# Fitting a nanobody to a charged face of a GCN5 family acetyltransferase

This site on a GCN5 family acetyltransferase from Micrococcales mixes arginines and carboxylates with small nonpolar patches across helices, strands and loops. A binder must cover those patches while finding partners for the charges it takes out of water. All structures and binding effects described here are computed, not measured.

Target sequence: MTFAPMPDQLATERFLLTRERATDADWLAELFTTRGTGVVTPAMAQERIAGMHALTRDHGIGAYVLRPRDGGPPAGYAAIVVGRGTVEEPELAYELLPEARGRGYATEAARCVLGAAFATGRERIWATVRTWNTPSLRVLEKLGGFRVDRETTDDDGVVRWHVREERTVSP

Starting nanobody: EVQLVESGGGLVQAGGSLRLFCAASGFSLSYFAMAWLRQAPGKRREWVALIFIRGTAYYADSVKDRFTISRDNAKNTVSLQMNSLKPEDTAIYFCARTFGDEYVLWGQGTQVTVSS

The two are predicted to dock like this:
Amino acid sequence: MTFAPMPDQLATERFLLTRERATDADWLAELFTTRGTGVVTPAMAQERIAGMHALTRDHGIGAYVLRPRDGGPPAGYAAIVVGRGTVEEPELAYELLPEARGRGYATEAARCVLGAAFATGRERIWATVRTWNTPSLRVLEKLGGFRVDRETTDDDGVVRWHVREERTVSP
Amino acid sequence: EVQLVESGGGLVQAGGSLRLFCAASGFSLSYFAMAWLRQAPGKRREWVALIFIRGTAYYADSVKDRFTISRDNAKNTVSLQMNSLKPEDTAIYFCARTFGDEYVLWGQGTQVTVSS
């Protein structure tokens, strides 16, 4: 691995950001089911958690659960994943449970996670978002520093490719 | 470069069997749930099977108990064993890499034709 690993825990004003645990499968399954594309079971969510753990073990990136400092239930996740990118130029992803939306939570967590991703030594982080996904696009606007690189089209519509580039001080 | 390549399609009589292969290059399968989909002439692409990283598999009702999806991490491949084939299984079959609820990388497809 040519990059430093992301920390196992991060903190923001309102959240402790921790790795996913097996005990997160139930609410993650609920979150994924709210996408409206079919039922996601806790067993399927466990498979996704295992995938994130493997990505973290092997490449030092992965998902963080937004755990409220006030002790409330998890609000969602923010992550650095392969997605449509690569391990070397990965993607920022984030998703909140419906009751957690509209409070600036995704932006707060994504800003922290994105900063930790650049701290690994990576120079490019992507975000690929469907053009109809206005909330996700608004988060990218609030984060700043992303430019639109291109758009691609598949059977399900248009995907907009955003990239943020940060050069570290060269040795 | 990141690529999926399907193979193993062909013409087969009803009741016969075929095995399809999907070779991944430029990335490791071990981080992804992988899927097979198919598209019959004039129809929308439909999901056939899904396999998770630990090998748990799910199937569309129309192929359950006839098709088996499997993965081979050492060869970086996914395969689809298709038994008891029916004319309605005639389609182009595609392998896909998943990301959440989306299919984010596709192969070119391989044609399966089942004659009566």
């Amino acid at each position: 691995m040519t990059f430093a690993p992301m920390p196992d825990q991060l903190a923001t004003e309102r959240f402790l950001l921790t790795r996913e645990r097996a005990t997160d499968a139930d609410w993650l399954a609920e979150l994924f089911t709210t996408r409206g594309t079919g039922v996601v079971t806790p067993a399927m969510a466990q498979e996704r958690i295992a995938g994130m753990h493997a990505l973290t073990r092997d490449h030092g990136i992965g998902a963080y659960v937004l755990r409220p400092r006030d002790g409330g239930p998890p609000a969602g996740y923010a992550a650095i994943v392969v997605g449509r990118g690569t391990v070397e130029e990965p993607e920022l992803a984030y998703e909140l449970l419906p009751e957690a939306r509209g409070r600036g939570y995704a932006t707060e967590a994504a800003r922290c996670v994105l900063g930790a991703a650049f701290a690994t030594g990576r120079e490019r982080i992507w975000a690929t978002v469907r053009t109809w996904n206005t909330p996700s696009l608004r988060v990218l606007e609030k984060l700043g520093g992303f430019r639109v690189d291109r758009e691609t089209t598949d059977d399900d519509g248009v995907v907009r490719w955003h990239v943020r580039e940060e050069r570290t001080v060269s040795p | 470069e990141v690529q999926l390549v399907e193979s193993g399609g062909g013409l087969v009589q009803a009741g016969g069997s075929l095995r399809l292969f999907c070779a991944a290059s430029g990335f490791s399968l071990s981080y992804f749930a992988m899927a097979w989909l198919r598209q019959a002439p004039g129809k929308r692409r439909e999901w056939v099977a899904l396999i998770f990283i630990r090998g748990t598999a799910y199937y569309a009702d129309s192929v359950k108990d006839r098709f088996t999806i499997s993965r081979d991490n050492a060869k970086n491949t996914v395969s689809l064993q298709m038994n008891s084939l029916k004319p309605e299984d005639t389609a182009i079959y595609f392998c896909a890499r998943t990301f959440g609820d989306e299919y984010v990388l596709w192969g070119q497809g391989t044609q399966v034709t089942v004659s009566s």

Numbering is sequential along each chain rather than by an antibody scheme. In the starting model, which is the first lead, CDR1 and CDR2 lie mainly against the target's helical stretch from Met44 to His59. CDR3 reaches the target's Arg35, Arg130 and the segment from Val81 to Arg84. All replacements are in the binder.

## Candidate 1: S30K/I53Y

Ser30 in CDR1 has no steady contact. Ile53 in CDR2 packs against target Ala50 and hydrogen-bonds through its backbone to Glu47. The pair is expected to enhance affinity and becomes the current lead. Tyr53 keeps both interactions and extends over Gly51 and Ala54, while Lys30 grazes Asp58. Wider coverage of the helix or the added charge near a carboxylate could be responsible.

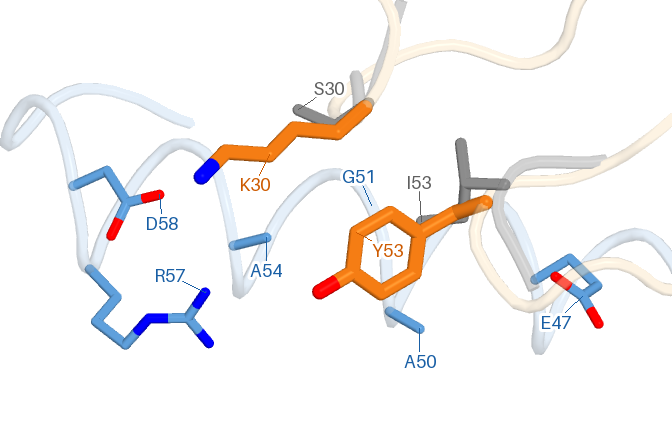
I53Y and S30K near target Glu47, Ala50, Gly51, Ala54 and Asp58, with old side chains gray, new ones orange and target residues blue. Here and below, any dashes link polar atoms that lie close in one sampled model; the text goes by what most predictions agree on, which may be fewer bonds.

## Candidate 2: Y58D/D101E

Tyr58 in CDR2 rests on target Met44, and Asp101 in CDR3 touches Arg35 and hydrogen-bonds to Thr37. Together the replacements are predicted to be very harmful, leaving no reliable pose. A carboxylate is a poor partner for methionine, and the longer glutamate may overshoot Thr37.

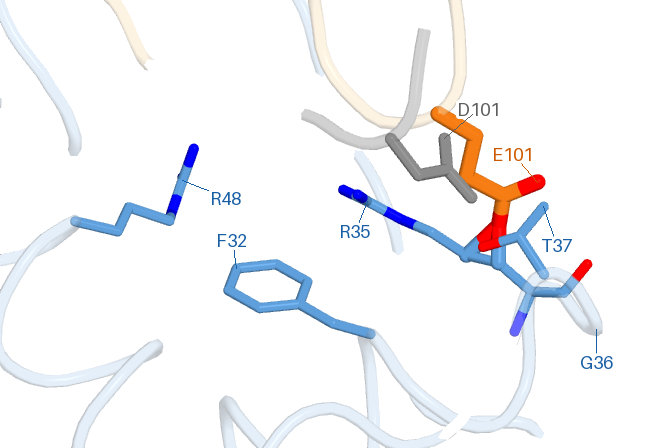
D101E near target Arg35, Thr37 and Arg48.

## Candidate 3: V104S

Val104 in CDR3 packs against target Arg84. Serine here is expected to reduce affinity sharply, and the binder cannot be placed with confidence. Arginine has a hydrocarbon stem, which valine probably covers better than a small polar side chain can.

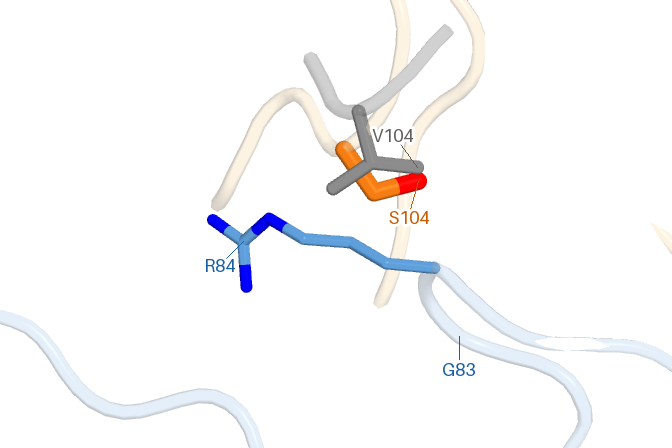
V104S beside target Gly83 and Arg84.

## Candidate 4: Y53M

Tyr53 covers target Ala50, Gly51 and Ala54, with its backbone bonded to Glu47. Methionine is predicted to be helpful and is carried forward. It keeps the backbone bond but packs only on Gly51, while binder Phe52 gains contact with target Arg48. A flexible side chain may let CDR2 settle better, though the contacts do not fully explain the gain.

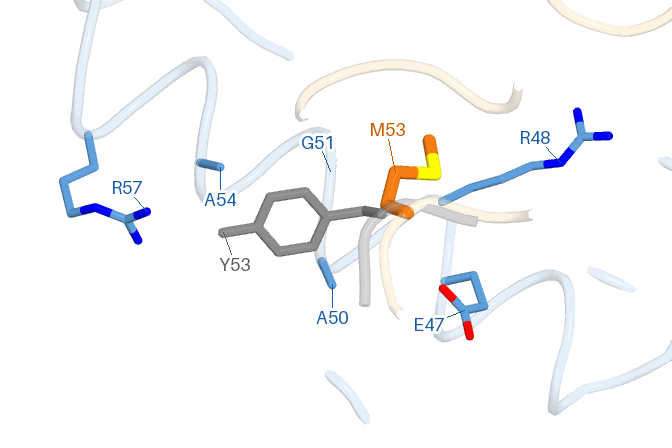
Y53M near target Glu47, Arg48, Ala50, Gly51 and Ala54.

## Candidate 5: Y31F/F32Q/E102N

In CDR1, Tyr31 packs on target Ala54, Leu55, Asp58 and His59, hydrogen-bonding to the last two, and Phe32 touches Val82. Glu102 in CDR3 forms salt bridges with Arg84 and Arg130. A large loss of affinity is expected, with no dependable pose. A hydroxyl, a nonpolar ring and a charge disappear together, so none can be singled out.

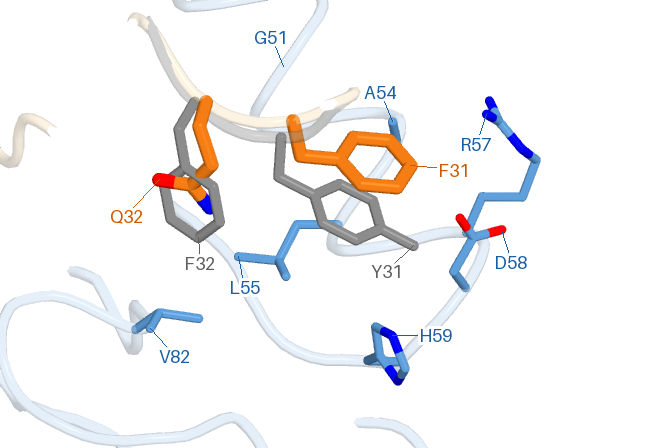
Y31F and F32Q laid onto the earlier design's pose, near target Leu55, Asp58, His59 and Val82.

## Candidate 6: Y31R/F52Y/V104P

Tyr31 lies on the target helix at Ala54 to His59, Phe52 in CDR2 contacts Met44, Glu47 and Arg48, and Val104 meets Arg84. This combination is predicted to be very harmful, and its placement is uncertain. Arginine may fit the tyrosine's niche poorly, the added hydroxyl may crowd the helix, or proline may distort CDR3.

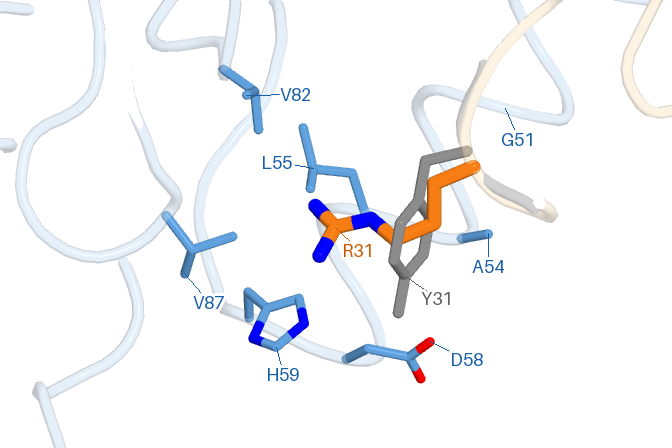
Y31R laid onto the earlier design's pose, near target Ala54, Leu55, Asp58 and His59.

## Candidate 7: F32W/R97Y

Binder Phe32 sits against target Val82, and Arg97 in CDR3 hydrogen-bonds to the backbone of Gly83. The pair is expected to reduce affinity greatly, and no convincing complex emerges. Tryptophan may be too bulky, or tyrosine unable to reproduce arginine's bond to the loop.

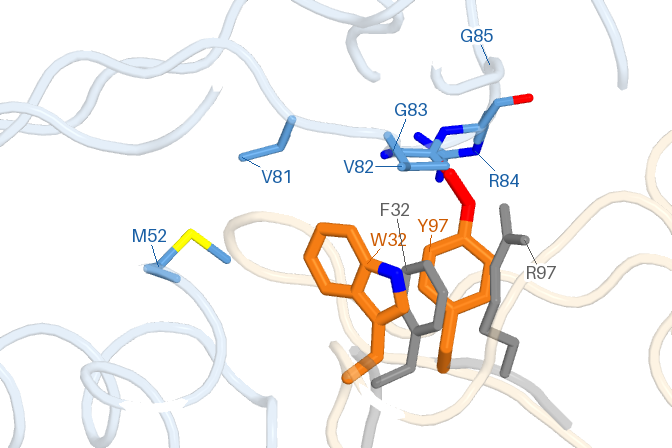
F32W and R97Y near target Val81, Val82, Gly83 and Gly85.

## Candidate 8: E102Y

Glu102 pairs with target Arg84 and Arg130. On its own, tyrosine is predicted to be very harmful and gives no trustworthy pose. The likely reason is that a neutral ring cannot balance these neighbouring positive charges.

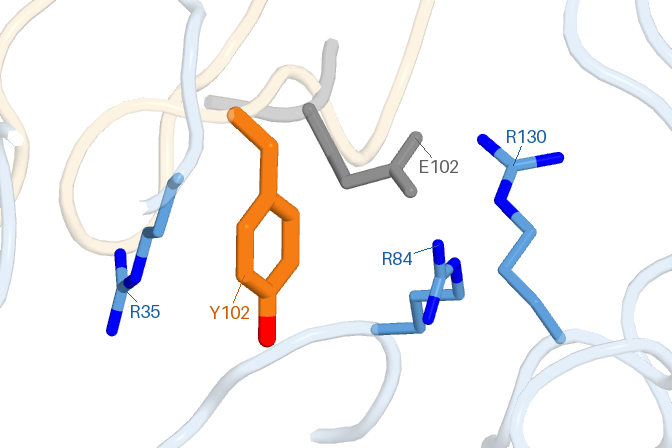
E102Y near target Arg35, Arg84 and Arg130.

## Candidate 9: M53I/T56S/E102T

Met53 touches target Gly51 and bonds through its backbone to Glu47. Thr56 in CDR2 packs against and hydrogen-bonds to Glu47, and Glu102 bridges Arg84 and Arg130. Affinity is expected to fall steeply, with the pose unresolved. The starting design accommodates Ile53 and serine retains a hydroxyl, so the missing carboxylate is the main suspect.

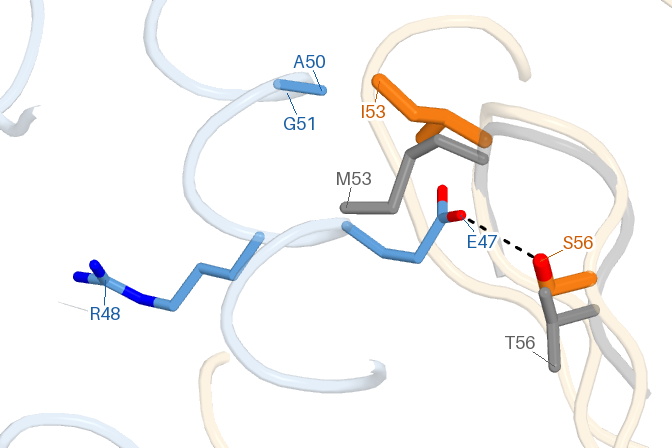
M53I and T56S near target Glu47, Ala50 and Gly51.

## Candidate 10: Y31N

Tyr31 offers its ring to target Ala54 and Leu55 and hydrogen-bonds to Asp58 and His59. Asparagine alone is predicted to be very harmful, with no secure placement. Although it can form hydrogen bonds, it probably lacks both the reach and the packing surface.

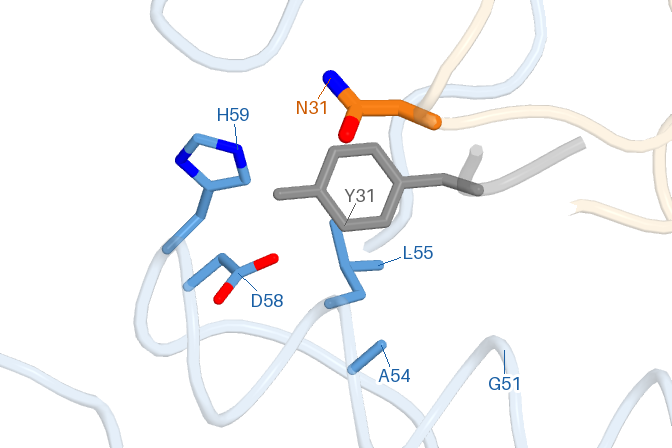
Y31N near target Ala54, Leu55, Asp58 and His59.

## Candidate 11: Y58W

Tyr58 packs on target Met44. Tryptophan is expected to reduce affinity severely, and the model finds no reliable arrangement. Aromatic character is apparently not enough here, perhaps because the larger ring does not fit.

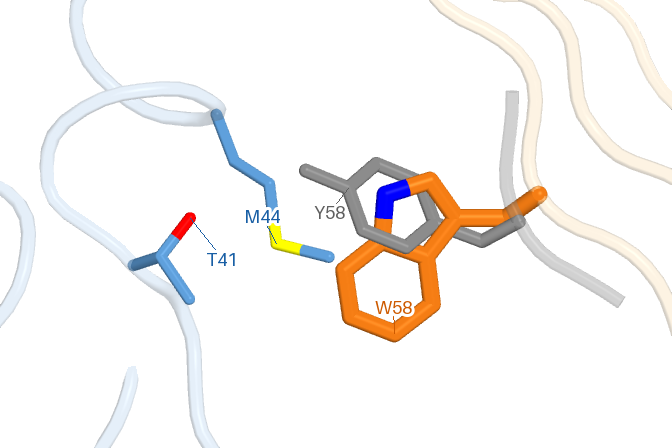
Y58W beside target Thr41 and Met44.

## Candidate 12: F99D/E102T

Phe99 in CDR3 lies on target Val81 and Gly83, while Glu102 engages Arg84 and Arg130. The predicted effect is very harmful, and the pose is doubtful. Either a charge on a nonpolar patch or the loss of the salt bridges could account for it.

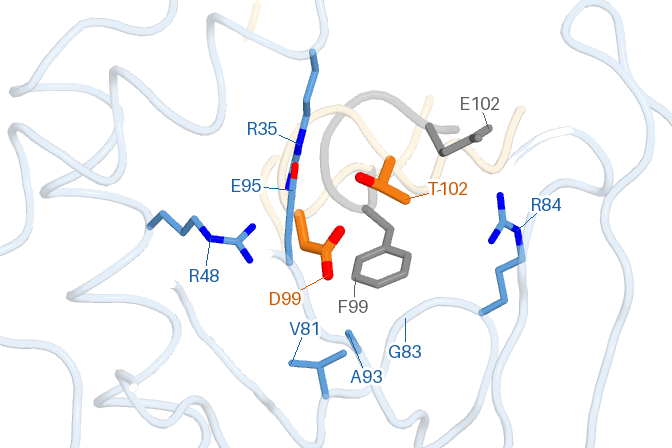
F99D and E102T near target Val81, Gly83, Arg84 and Glu95.

## Candidate 13: K30S/Y31D/E102T

In the current lead, Lys30 forms a salt bridge with target Asp58, Tyr31 bonds to Asp58 and His59, and Glu102 pairs with Arg84 and Arg130. These replacements are expected to reduce affinity drastically, leaving no credible pose. They remove favourable charge pairs and may also set a carboxylate against Asp58.

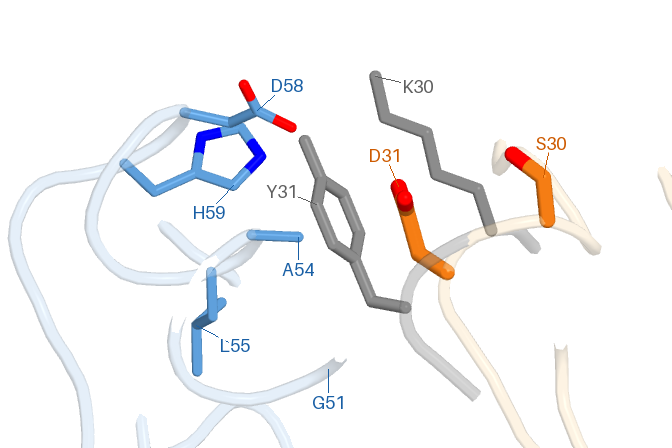
Y31D and K30S near target Leu55, Asp58 and His59.

## Candidate 14: L29I/M53V/G100K

Leu29 in CDR1 has no steady contact, Met53 touches target Gly51 and bonds to Glu47, and Gly100 in CDR3 only brushes Arg35 and Arg48. The set is expected to enhance affinity greatly and becomes the current lead.

Val53 keeps the backbone bond and packs on Glu47, Ala50 and Gly51. Lys100 lies against Arg35, while Ile29 still makes no lasting contact. Binder Asp101 now forms salt bridges with target Arg35 and Arg48, although Phe52 loses its contact with Arg48. Valine may fit the helix more snugly, and replacing a flexible glycine may position Asp101, but their contributions cannot be separated.

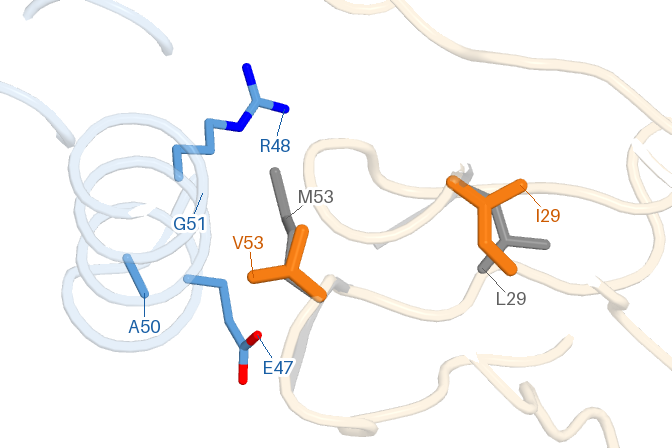
M53V and L29I, with target Glu47, Arg48, Ala50 and Gly51.

## Candidate 15: F32I/R54W/F99Y

Binder Phe32 contacts target Val82, and Phe99 covers Val81, Gly83 and Glu91. Arg54 in CDR2 packs on Ala50 and holds Glu47 through a salt bridge and a backbone hydrogen bond. This trio is predicted to be very harmful.

Tyr99 gains a hydrogen bond to Glu91 and contact with Arg84, but Ile32 scarcely reaches Val82. Trp54 bonds to the backbone of Ala50 and abandons Glu47, while binder Val53 loses its hold on both. The loosened grip on Glu47 plausibly outweighs the new contacts.

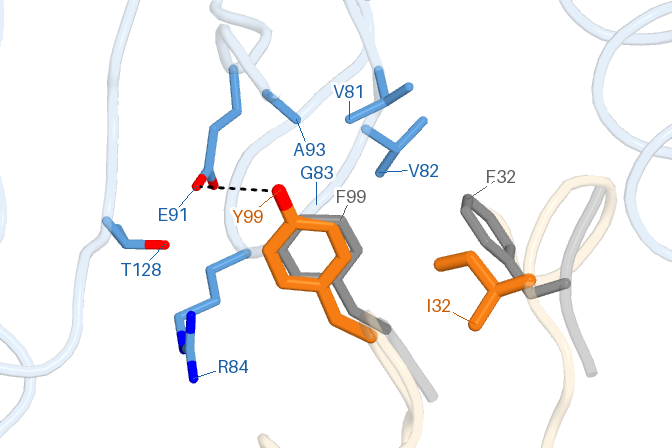
F99Y and F32I near target Val81, Val82, Arg84 and Glu91.

## What this target wants

The best design is candidate 14, which differs from the start by L29I/S30K/I53V/G100K. Its modelled interface is confident, and its predicted affinity is much higher.

Final nanobody: EVQLVESGGGLVQAGGSLRLFCAASGFSIKYFAMAWLRQAPGKRREWVALIFVRGTAYYADSVKDRFTISRDNAKNTVSLQMNSLKPEDTAIYFCARTFKDEYVLWGQGTQVTVSS

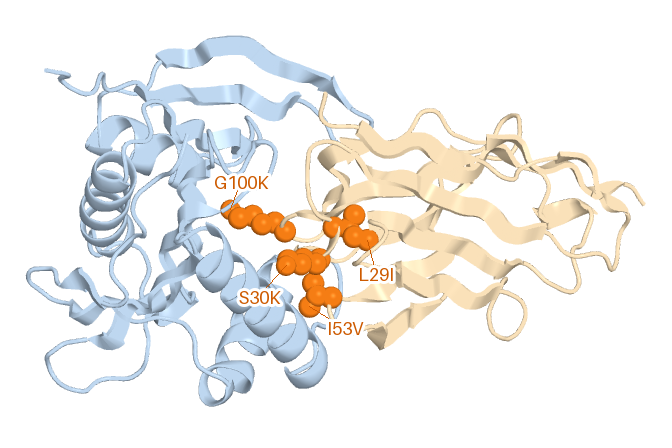
The final complex, with the target pale blue, the binder pale orange and side chains that differ from the start as orange spheres.

The predictions favor tyrosine at binder position 31 against the target helix, a carboxylate at 102 between target Arg84 and Arg130, valine at 104 on Arg84, and tyrosine at 58 on Met44. Single replacements support each of these choices.

Evidence for the rest comes mostly from combined replacements and modelled contacts. It favors Arg54, Thr56 and the backbone of residue 53 around target Glu47, with a nonpolar side chain such as valine at 53. Binder Lys30 pairs with target Asp58, Asp101 (beside Lys100) with Arg35 and Arg48, and Arg97 with the backbone of Gly83 and Gly85. Phenylalanines at 32, 52 and 99 cover the target's Val82, Met44 and Val81, respectively.

The predictions argue against neutralizing position 102, putting short polar residues at 31 or 104, enlarging the ring at 58, or trading the Glu47 interactions for contacts elsewhere.